Designing an antibody Fv against a DUF695 domain-containing protein

The target is a DUF695 domain-containing protein from Cryptosporangium: MADVAEHVVVARYRLAPGPSGTATNLANVYQLEEQLASAIETAGAGEFEQPQFGRDESGENELVLSAYGPDANRLFAAMEPALRSFPARPASVLLHYGAYDDPNAAEQLVRL

The starting Fv, numbered sequentially along each chain, is: VH: EVTLKESGPALVKPTQTLTLTCTFSGFSLSTSDLNAGWIRQPPGKALEWLANIQGPYNRHYNPSLKNRLTISKDTSKNQVVLTMTNMDPVDTATYYCARDKNGYFDVWGQGTMVTVSS VL: DIQMTQSPSSLSASVGDRVTITCLASEDILNLLAWYQQKPGKAPKLLIYAADMLQSGVPSRFSGSGSGTDYTLTISSLQPEDFATYYCQQGWDNPLTFGGGTKVEIK

All structures and binding effects described here are computed predictions, not measurements.

What does VH Y57→D/N58→K do, when Y57 rests against target Y68 and Y100, and N58 hydrogen-bonds to target E49 and contacts Q52? Predicted binding is reduced, so the starting design remains the template on which mutations are made. VH K58 touches target Y100, while VH D57 sits close to target D101. Lost aromatic contact and repulsion between the acids are plausible causes.

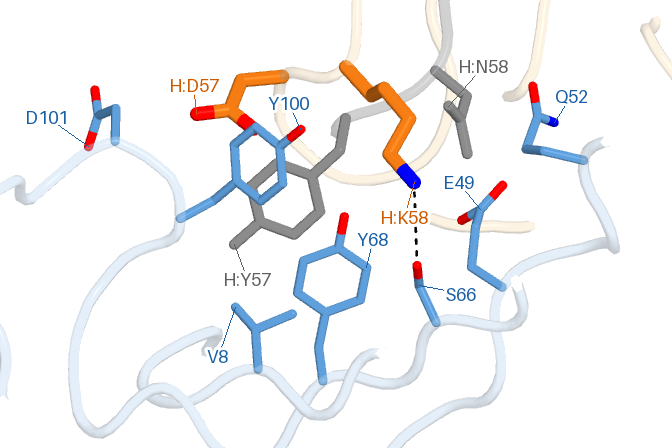
VH Y57→D/N58→K, with old side chains gray, new ones orange, and target residues including E49, Y68, Y100 and D101 blue. Each close-up shows one of several predicted models, with close polar atoms joined by dashes; the description keeps to bonds found in a majority of the models.

How does VH G55→R/Y104→R fare, given that G55 grazes target E49 and Y104 hydrogen-bonds to target Y30? Predicted binding is essentially unchanged, and the template stays. VH R55 forms salt bridges with target E6 and E47, while VH R104 only skims target Y30. The gain and the loss may cancel.

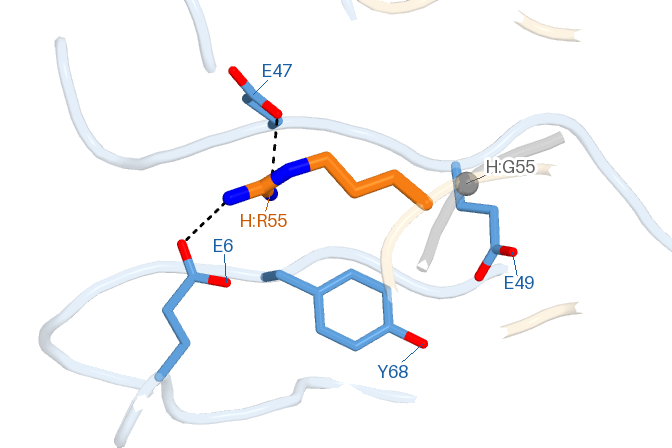
VH G55→R beside target E6, E47, E49 and Y68.

VL E27 brushes target R55, and VL W92 lies against target F53, G54 and N61. What follows from VL E27→W/W92→S? The pair is predicted to be tolerated, but is not kept. VL W27 and S92 make only faint contact, while VH Q54, P56 and Y57 gain interactions. These may compensate, or the original tryptophan may contribute less than its size suggests.

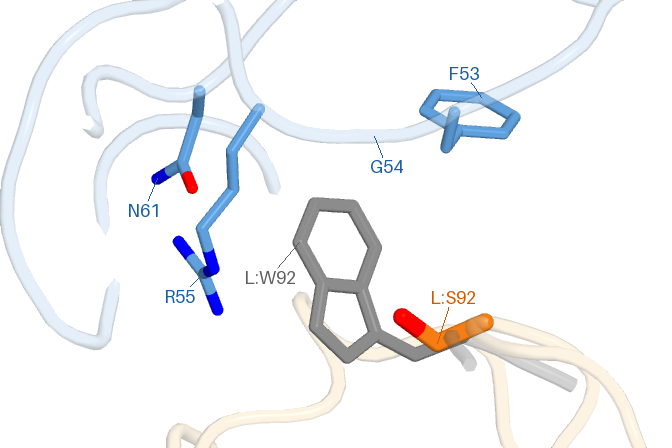
VL W92→S with target F53, G54, R55 and N61.

VH N35 and K101 lightly touch target Q50, while VH N102 contacts target Y30, hydrogen-bonds to E33 and makes a backbone hydrogen bond to Q50. What happens with VH N35→W/K101→A/N102→F? The step is predicted to be severely damaging, and no reliable bound arrangement emerges. Phenylalanine cannot replace the side-chain bond to target E33, and tryptophan may crowd VH position 35, but neither cause is isolated.

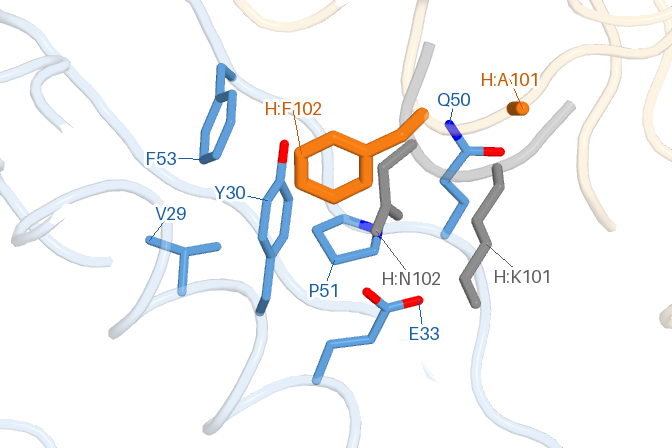
VH K101→A/N102→F with target residues including Y30, E33 and Q50.

What about VH N35→I/Y57→D, replacing the asparagine near target Q50 and the tyrosine against target Y68 and Y100? Predicted binding is greatly reduced. The Fv cannot be placed with confidence, so contacts offer no explanation. Both steps that alter VH N35 end this way, suggesting that its small polar side chain helps support the binding loops.

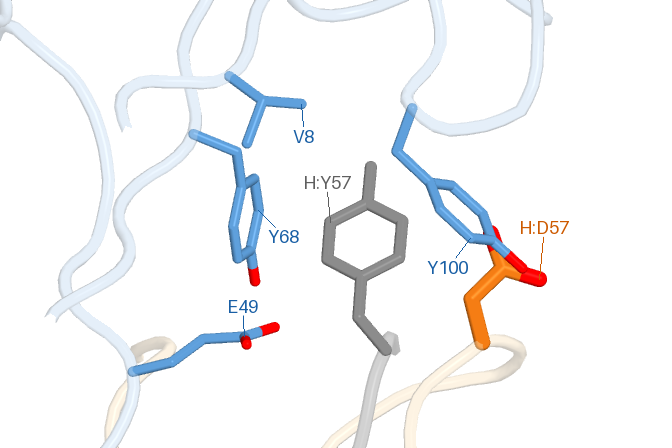
VH Y57→D, overlaid on the template's pose, with target V8, E49, Y68 and Y100.

VH Q54 contacts target Q50 and hydrogen-bonds to Q52, VH P56 leans on target Y68, and VH G103 just reaches target Q50. What is the effect of VH Q54→H/P56→D/G103→L? It is predicted to impair binding severely, and leaves the pose uncertain. Replacing a proline and a glycine together could distort the loops, though no single mutation can be blamed.

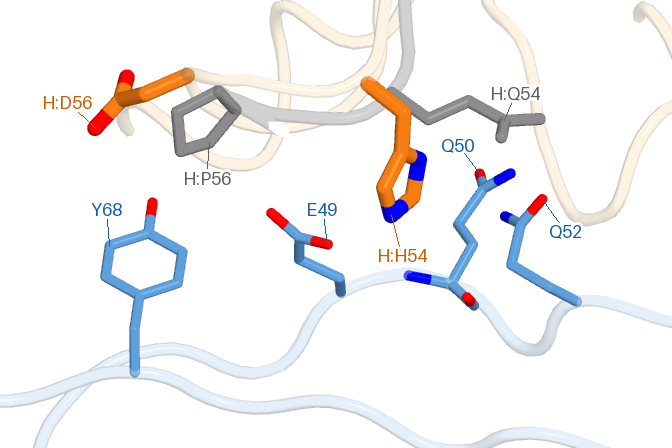
VH Q54→H/P56→D, overlaid on the template's pose, with target E49, Q50, Q52 and Y68.

VH N58 hydrogen-bonds to target E49 and contacts Q52, VH D100 hydrogen-bonds to target Q50, and VL D93 has no lasting contact. What comes of VH N58→K/D100→V with VL D93→L? Predicted binding is improved, and all three mutations enter the template. VH K58 makes a salt bridge with target E49 and hydrogen bonds to Q52 and S66. VH V100 bonds to target Q50 through the backbone, and VL L93 settles against target G54, although VH Y104 loses its bond to target Y30. Adding a lysine and removing two acids probably suits this glutamate-rich surface. The lysine cannot take sole credit, since it formed no such bridge in the first step.

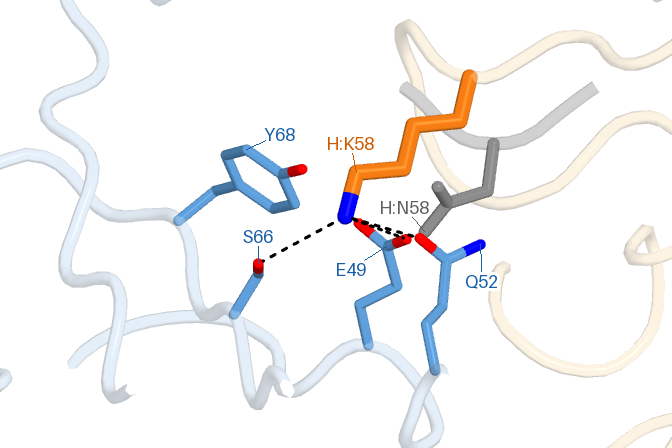
VH N58→K with target E49, Q52, S66 and Y68.

How does VH G55→Y with VL W92→D compare, changing the glycine near target E49 and the tryptophan over target F53, G54 and N61? Predicted binding is sharply reduced. VH Y55 hydrogen-bonds to target E47 as VH T31 loses its own bond there, and VL D92 forms a salt bridge with target R55. The cost may come from placing a charge beside the hydrophobic target F53, or from accommodating tyrosine in CDR-H2.

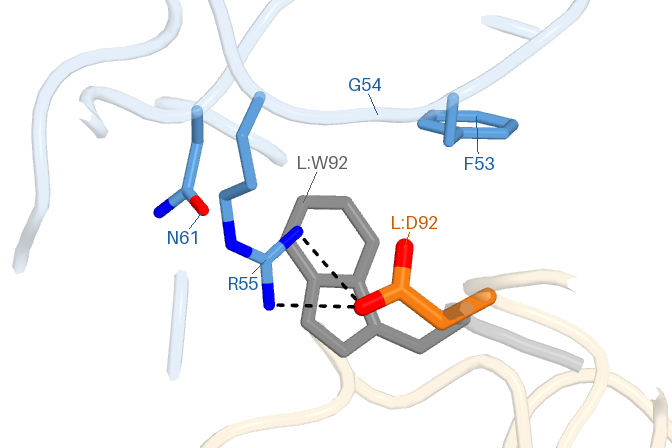
VL W92→D next to target F53, G54, R55 and N61.

VH Q54 now hydrogen-bonds to target E49, Q52 and the Q50 backbone. VH Y57 still meets target Y68 and Y100, and VH N102 meets target Y30, E33 and Q50. Where does VH Q54→T/Y57→D/N102→H lead? Predicted binding stays about level, and the template is retained. VH T54 and D57 make little contact, but VH H102 preserves the asparagine's hydrogen bonds and adds close contact with target E33 and P51. That fuller fit may offset the losses.

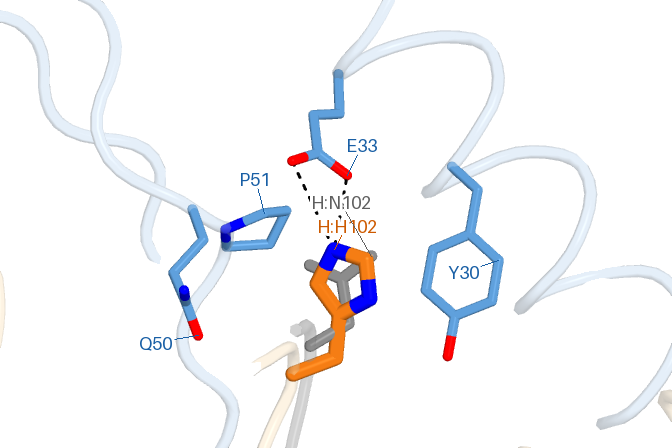
VH N102→H among target Y30, E33, Q50 and P51.

Alongside the hydrogen bonds of VH Q54, the template has VH H60 grazing target Q52 and VL E27 in a salt bridge with target R55. What does VH Q54→S/H60→Y with VL E27→Y do? The combination is predicted to impair binding. VH S54 still bonds to target E49 and VH Y60 bonds to target Q52, but VL Y27 has no stable partner. The missing salt bridge is a likely contributor, perhaps with the thinner network at VH position 54.

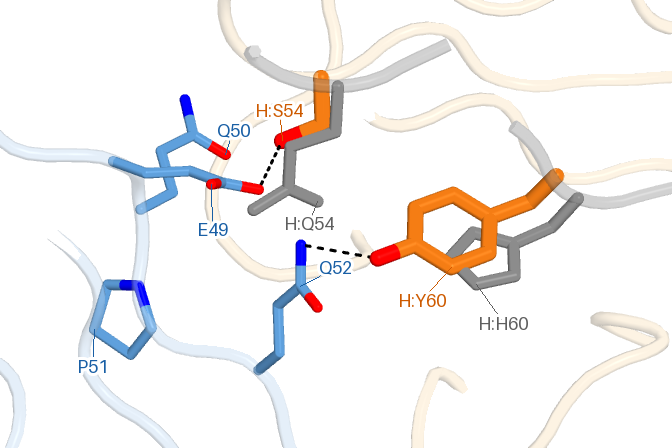
VH Q54→S/H60→Y along target E49, Q50, P51 and Q52.

VH P56 rests on target Y68, and VL L32 sits against target L26 and F53. What if the mutations are VH P56→K and VL L32→G? They are predicted to be highly damaging. VH K56 gains a salt bridge with target E6, but VL G32 scarcely reaches target L26 and leaves F53. Stripping the side chain from this hydrophobic contact probably costs more than the new charge pair returns.

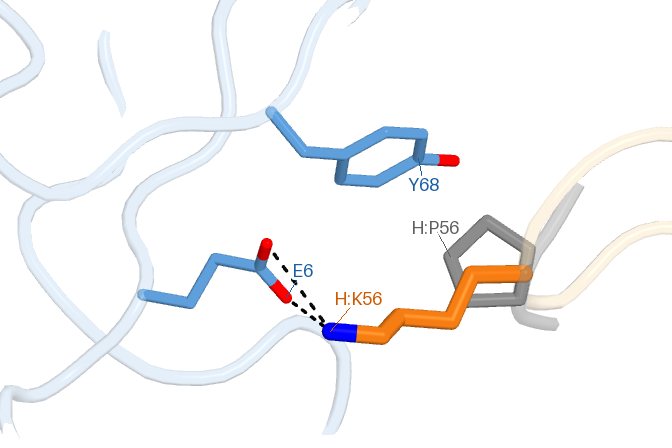
VH P56→K with target E6 and Y68.

What results from VH Q54→S with VL L32→I, altering the glutamine along target E49, Q50 and Q52 and the leucine on target L26 and F53? There is little change in predicted binding, and neither mutation is kept. VH S54 touches the target only lightly, while VL I32 maintains the leucine's contacts. The glutamine's network thus seems dispensable, and a similarly sized hydrophobic residue appears sufficient at VL position 32.

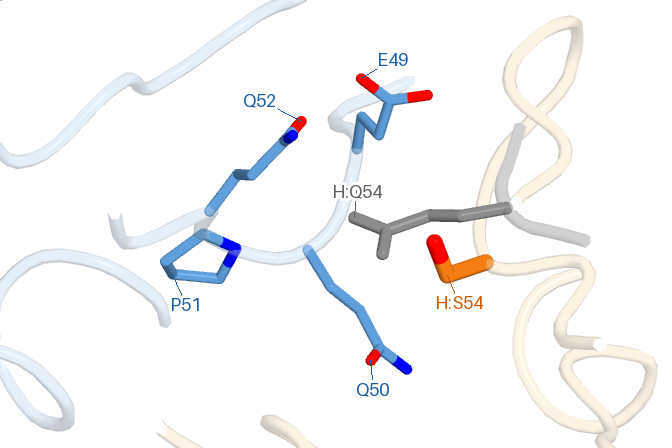
VH Q54→S beside target E49, Q50, P51 and Q52.

VH G55 lies just within reach of target E49, and the framework residue VL Y49 presses against target Y30. How does VH G55→P with VL Y49→G turn out? Predicted binding is reduced. VH P55 only brushes target E49 and Y68, VL G49 loses contact, and VH N102 no longer bonds to target E33. Removing the ring may loosen the fit around this target helix, though proline could also strain CDR-H2.

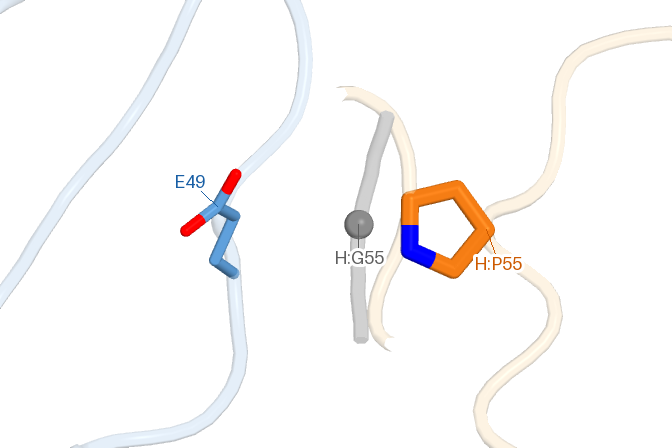
VH G55→P near target E49.

What about VH Y57→L/K101→R/Y104→R, where Y57 spans target Y68 and Y100, K101 skims target Q50, and Y104 skims target L26 and Y30? This step is predicted to be damaging. VH L57 keeps target Y100 but loses Y68, the arginines add no firm contact, and VH K58 loses its bond to target S66. Leucine may cover the target's tyrosines less well than a ring does, although the arginines could share the blame.

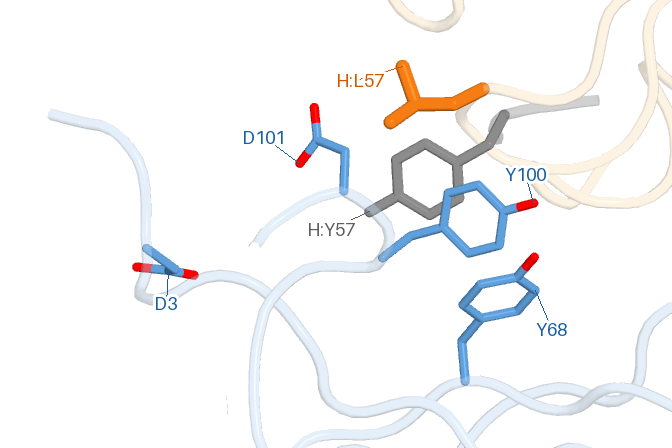
VH Y57→L with target D3, Y68, Y100 and D101.

VH S32 has no persistent contact, whereas VL W92 covers target F53, G54 and N61. What is the effect of VH S32→V with VL W92→L? The pair is predicted to be advantageous, and both join the template. VH V32 rests against target E47, which loses its hydrogen bond from VH T31. VL L92 makes only light contacts, but its neighbour L93 now lies against target R55. The benefit may come from the valine, from a closer seating of CDR-L3, or from both.

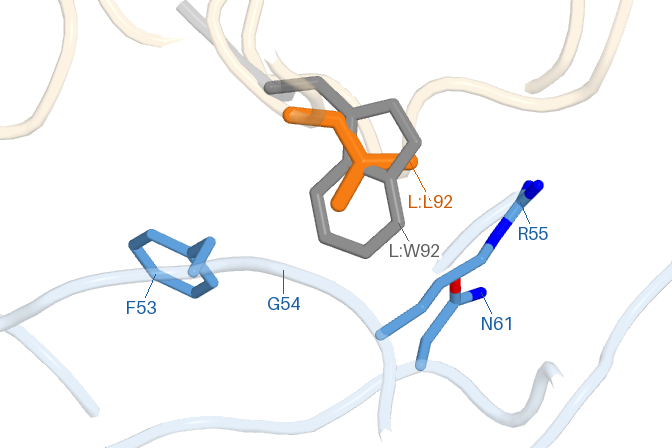
VL W92→L facing target F53, G54, R55 and N61.

VH D33 has no regular partner, VH P56 contacts target Y68, and VH N102 engages target Y30, E33 and Q50. What happens with VH D33→Q/P56→K/N102→K? Predicted binding is roughly unchanged, so the template stands. VH Q33 remains unengaged, VH K56 forms salt bridges with target E6 and E47 while still touching Y68, and VH K102 pairs with target E33 while keeping Y30 and Q50. Meanwhile VH Q54 loses its bonds to target E49 and Q50. That loss, and the cost of pulling charges out of water, may cancel the gains.

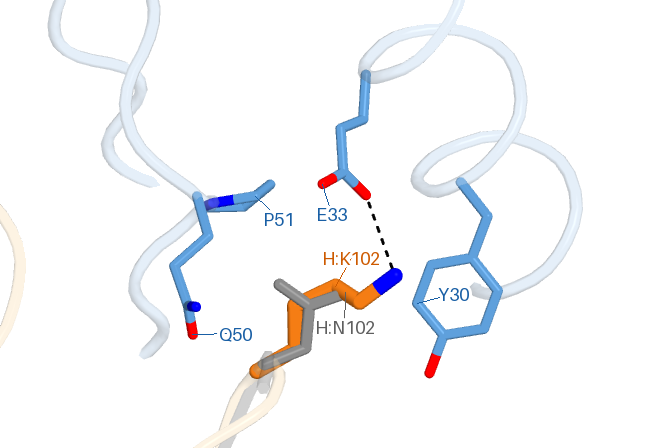
VH N102→K among target Y30, E33, Q50 and P51.

How does VL A50→I/G91→L fare, with A50 now against target Y30 and G91 at the edge of target F53? It is predicted to impair binding. VL I50 reaches target L26 as well as Y30, but VL M53 loses target A27 and Y30, and VL L91 gains nothing. The added bulk may displace a neighbour that already fits.

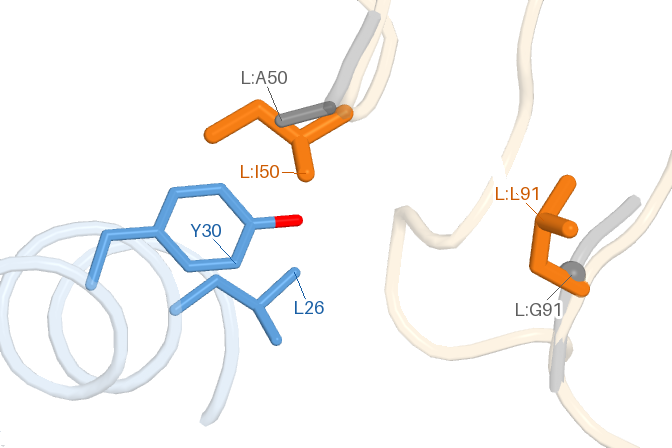
VL A50→I/G91→L with target L26 and Y30.

VH H60 now hydrogen-bonds to target Q52, and VL N31 grazes target S20 and L26. What follows from VH H60→Y with VL N31→G? The step is predicted to be tolerated, without displacing the template. VH Y60 keeps the bond and leans on target Q52, while VL G31 stays peripheral. Since VH H60→Y and Q54→S each appear in a neutral step, VL E27→Y becomes the likelier culprit in the step that combined them.

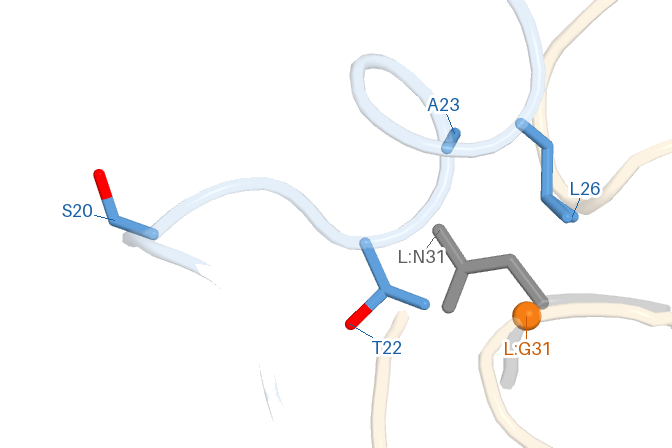
VL N31→G near target S20, T22, A23 and L26.

The best design carries VH S32→V/N58→K/D100→V and VL W92→L/D93→L, and its predicted binding is greatly improved over the start: VH: EVTLKESGPALVKPTQTLTLTCTFSGFSLSTVDLNAGWIRQPPGKALEWLANIQGPYKRHYNPSLKNRLTISKDTSKNQVVLTMTNMDPVDTATYYCARVKNGYFDVWGQGTMVTVSS VL: DIQMTQSPSSLSASVGDRVTITCLASEDILNLLAWYQQKPGKAPKLLIYAADMLQSGVPSRFSGSGSGTDYTLTISSLQPEDFATYYCQQGLLNPLTFGGGTKVEIK

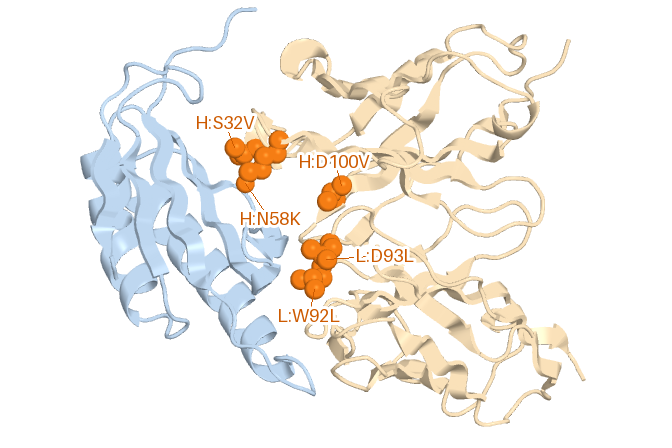
The whole final complex, with the target pale blue, the binder pale orange and side chains that differ from the start as orange spheres.

The predictions favor a binder that meets the target's strand residues E49, Q52 and S66 with lysine at VH 58, supported by hydrogen-bonding histidine or tyrosine at VH 60. They favor moderate aliphatic side chains at VH 32 and 100 and VL 92 and 93, although these gains come in groups. VH 102 appears to need a hydrogen-bond donor for target E33, with asparagine, histidine and lysine all serving, and glutamate at VL 27 seems worth keeping once it pairs with target R55.

The target's hydrophobic patches appear best covered by leucine or isoleucine at VL 32 for L26 and F53, by VL Y49, a small residue at VL 50 and VL M53 for Y30, and preferably by VH Y57 for Y68 and Y100. The predictions argue against cutting VL 32 or 49 back to glycine, putting an acid at VL 92, making VH 35 large and hydrophobic, or enlarging VL 50 and 91 together. Extra salt bridges do not reliably improve predicted binding, especially when existing contacts are lost in exchange.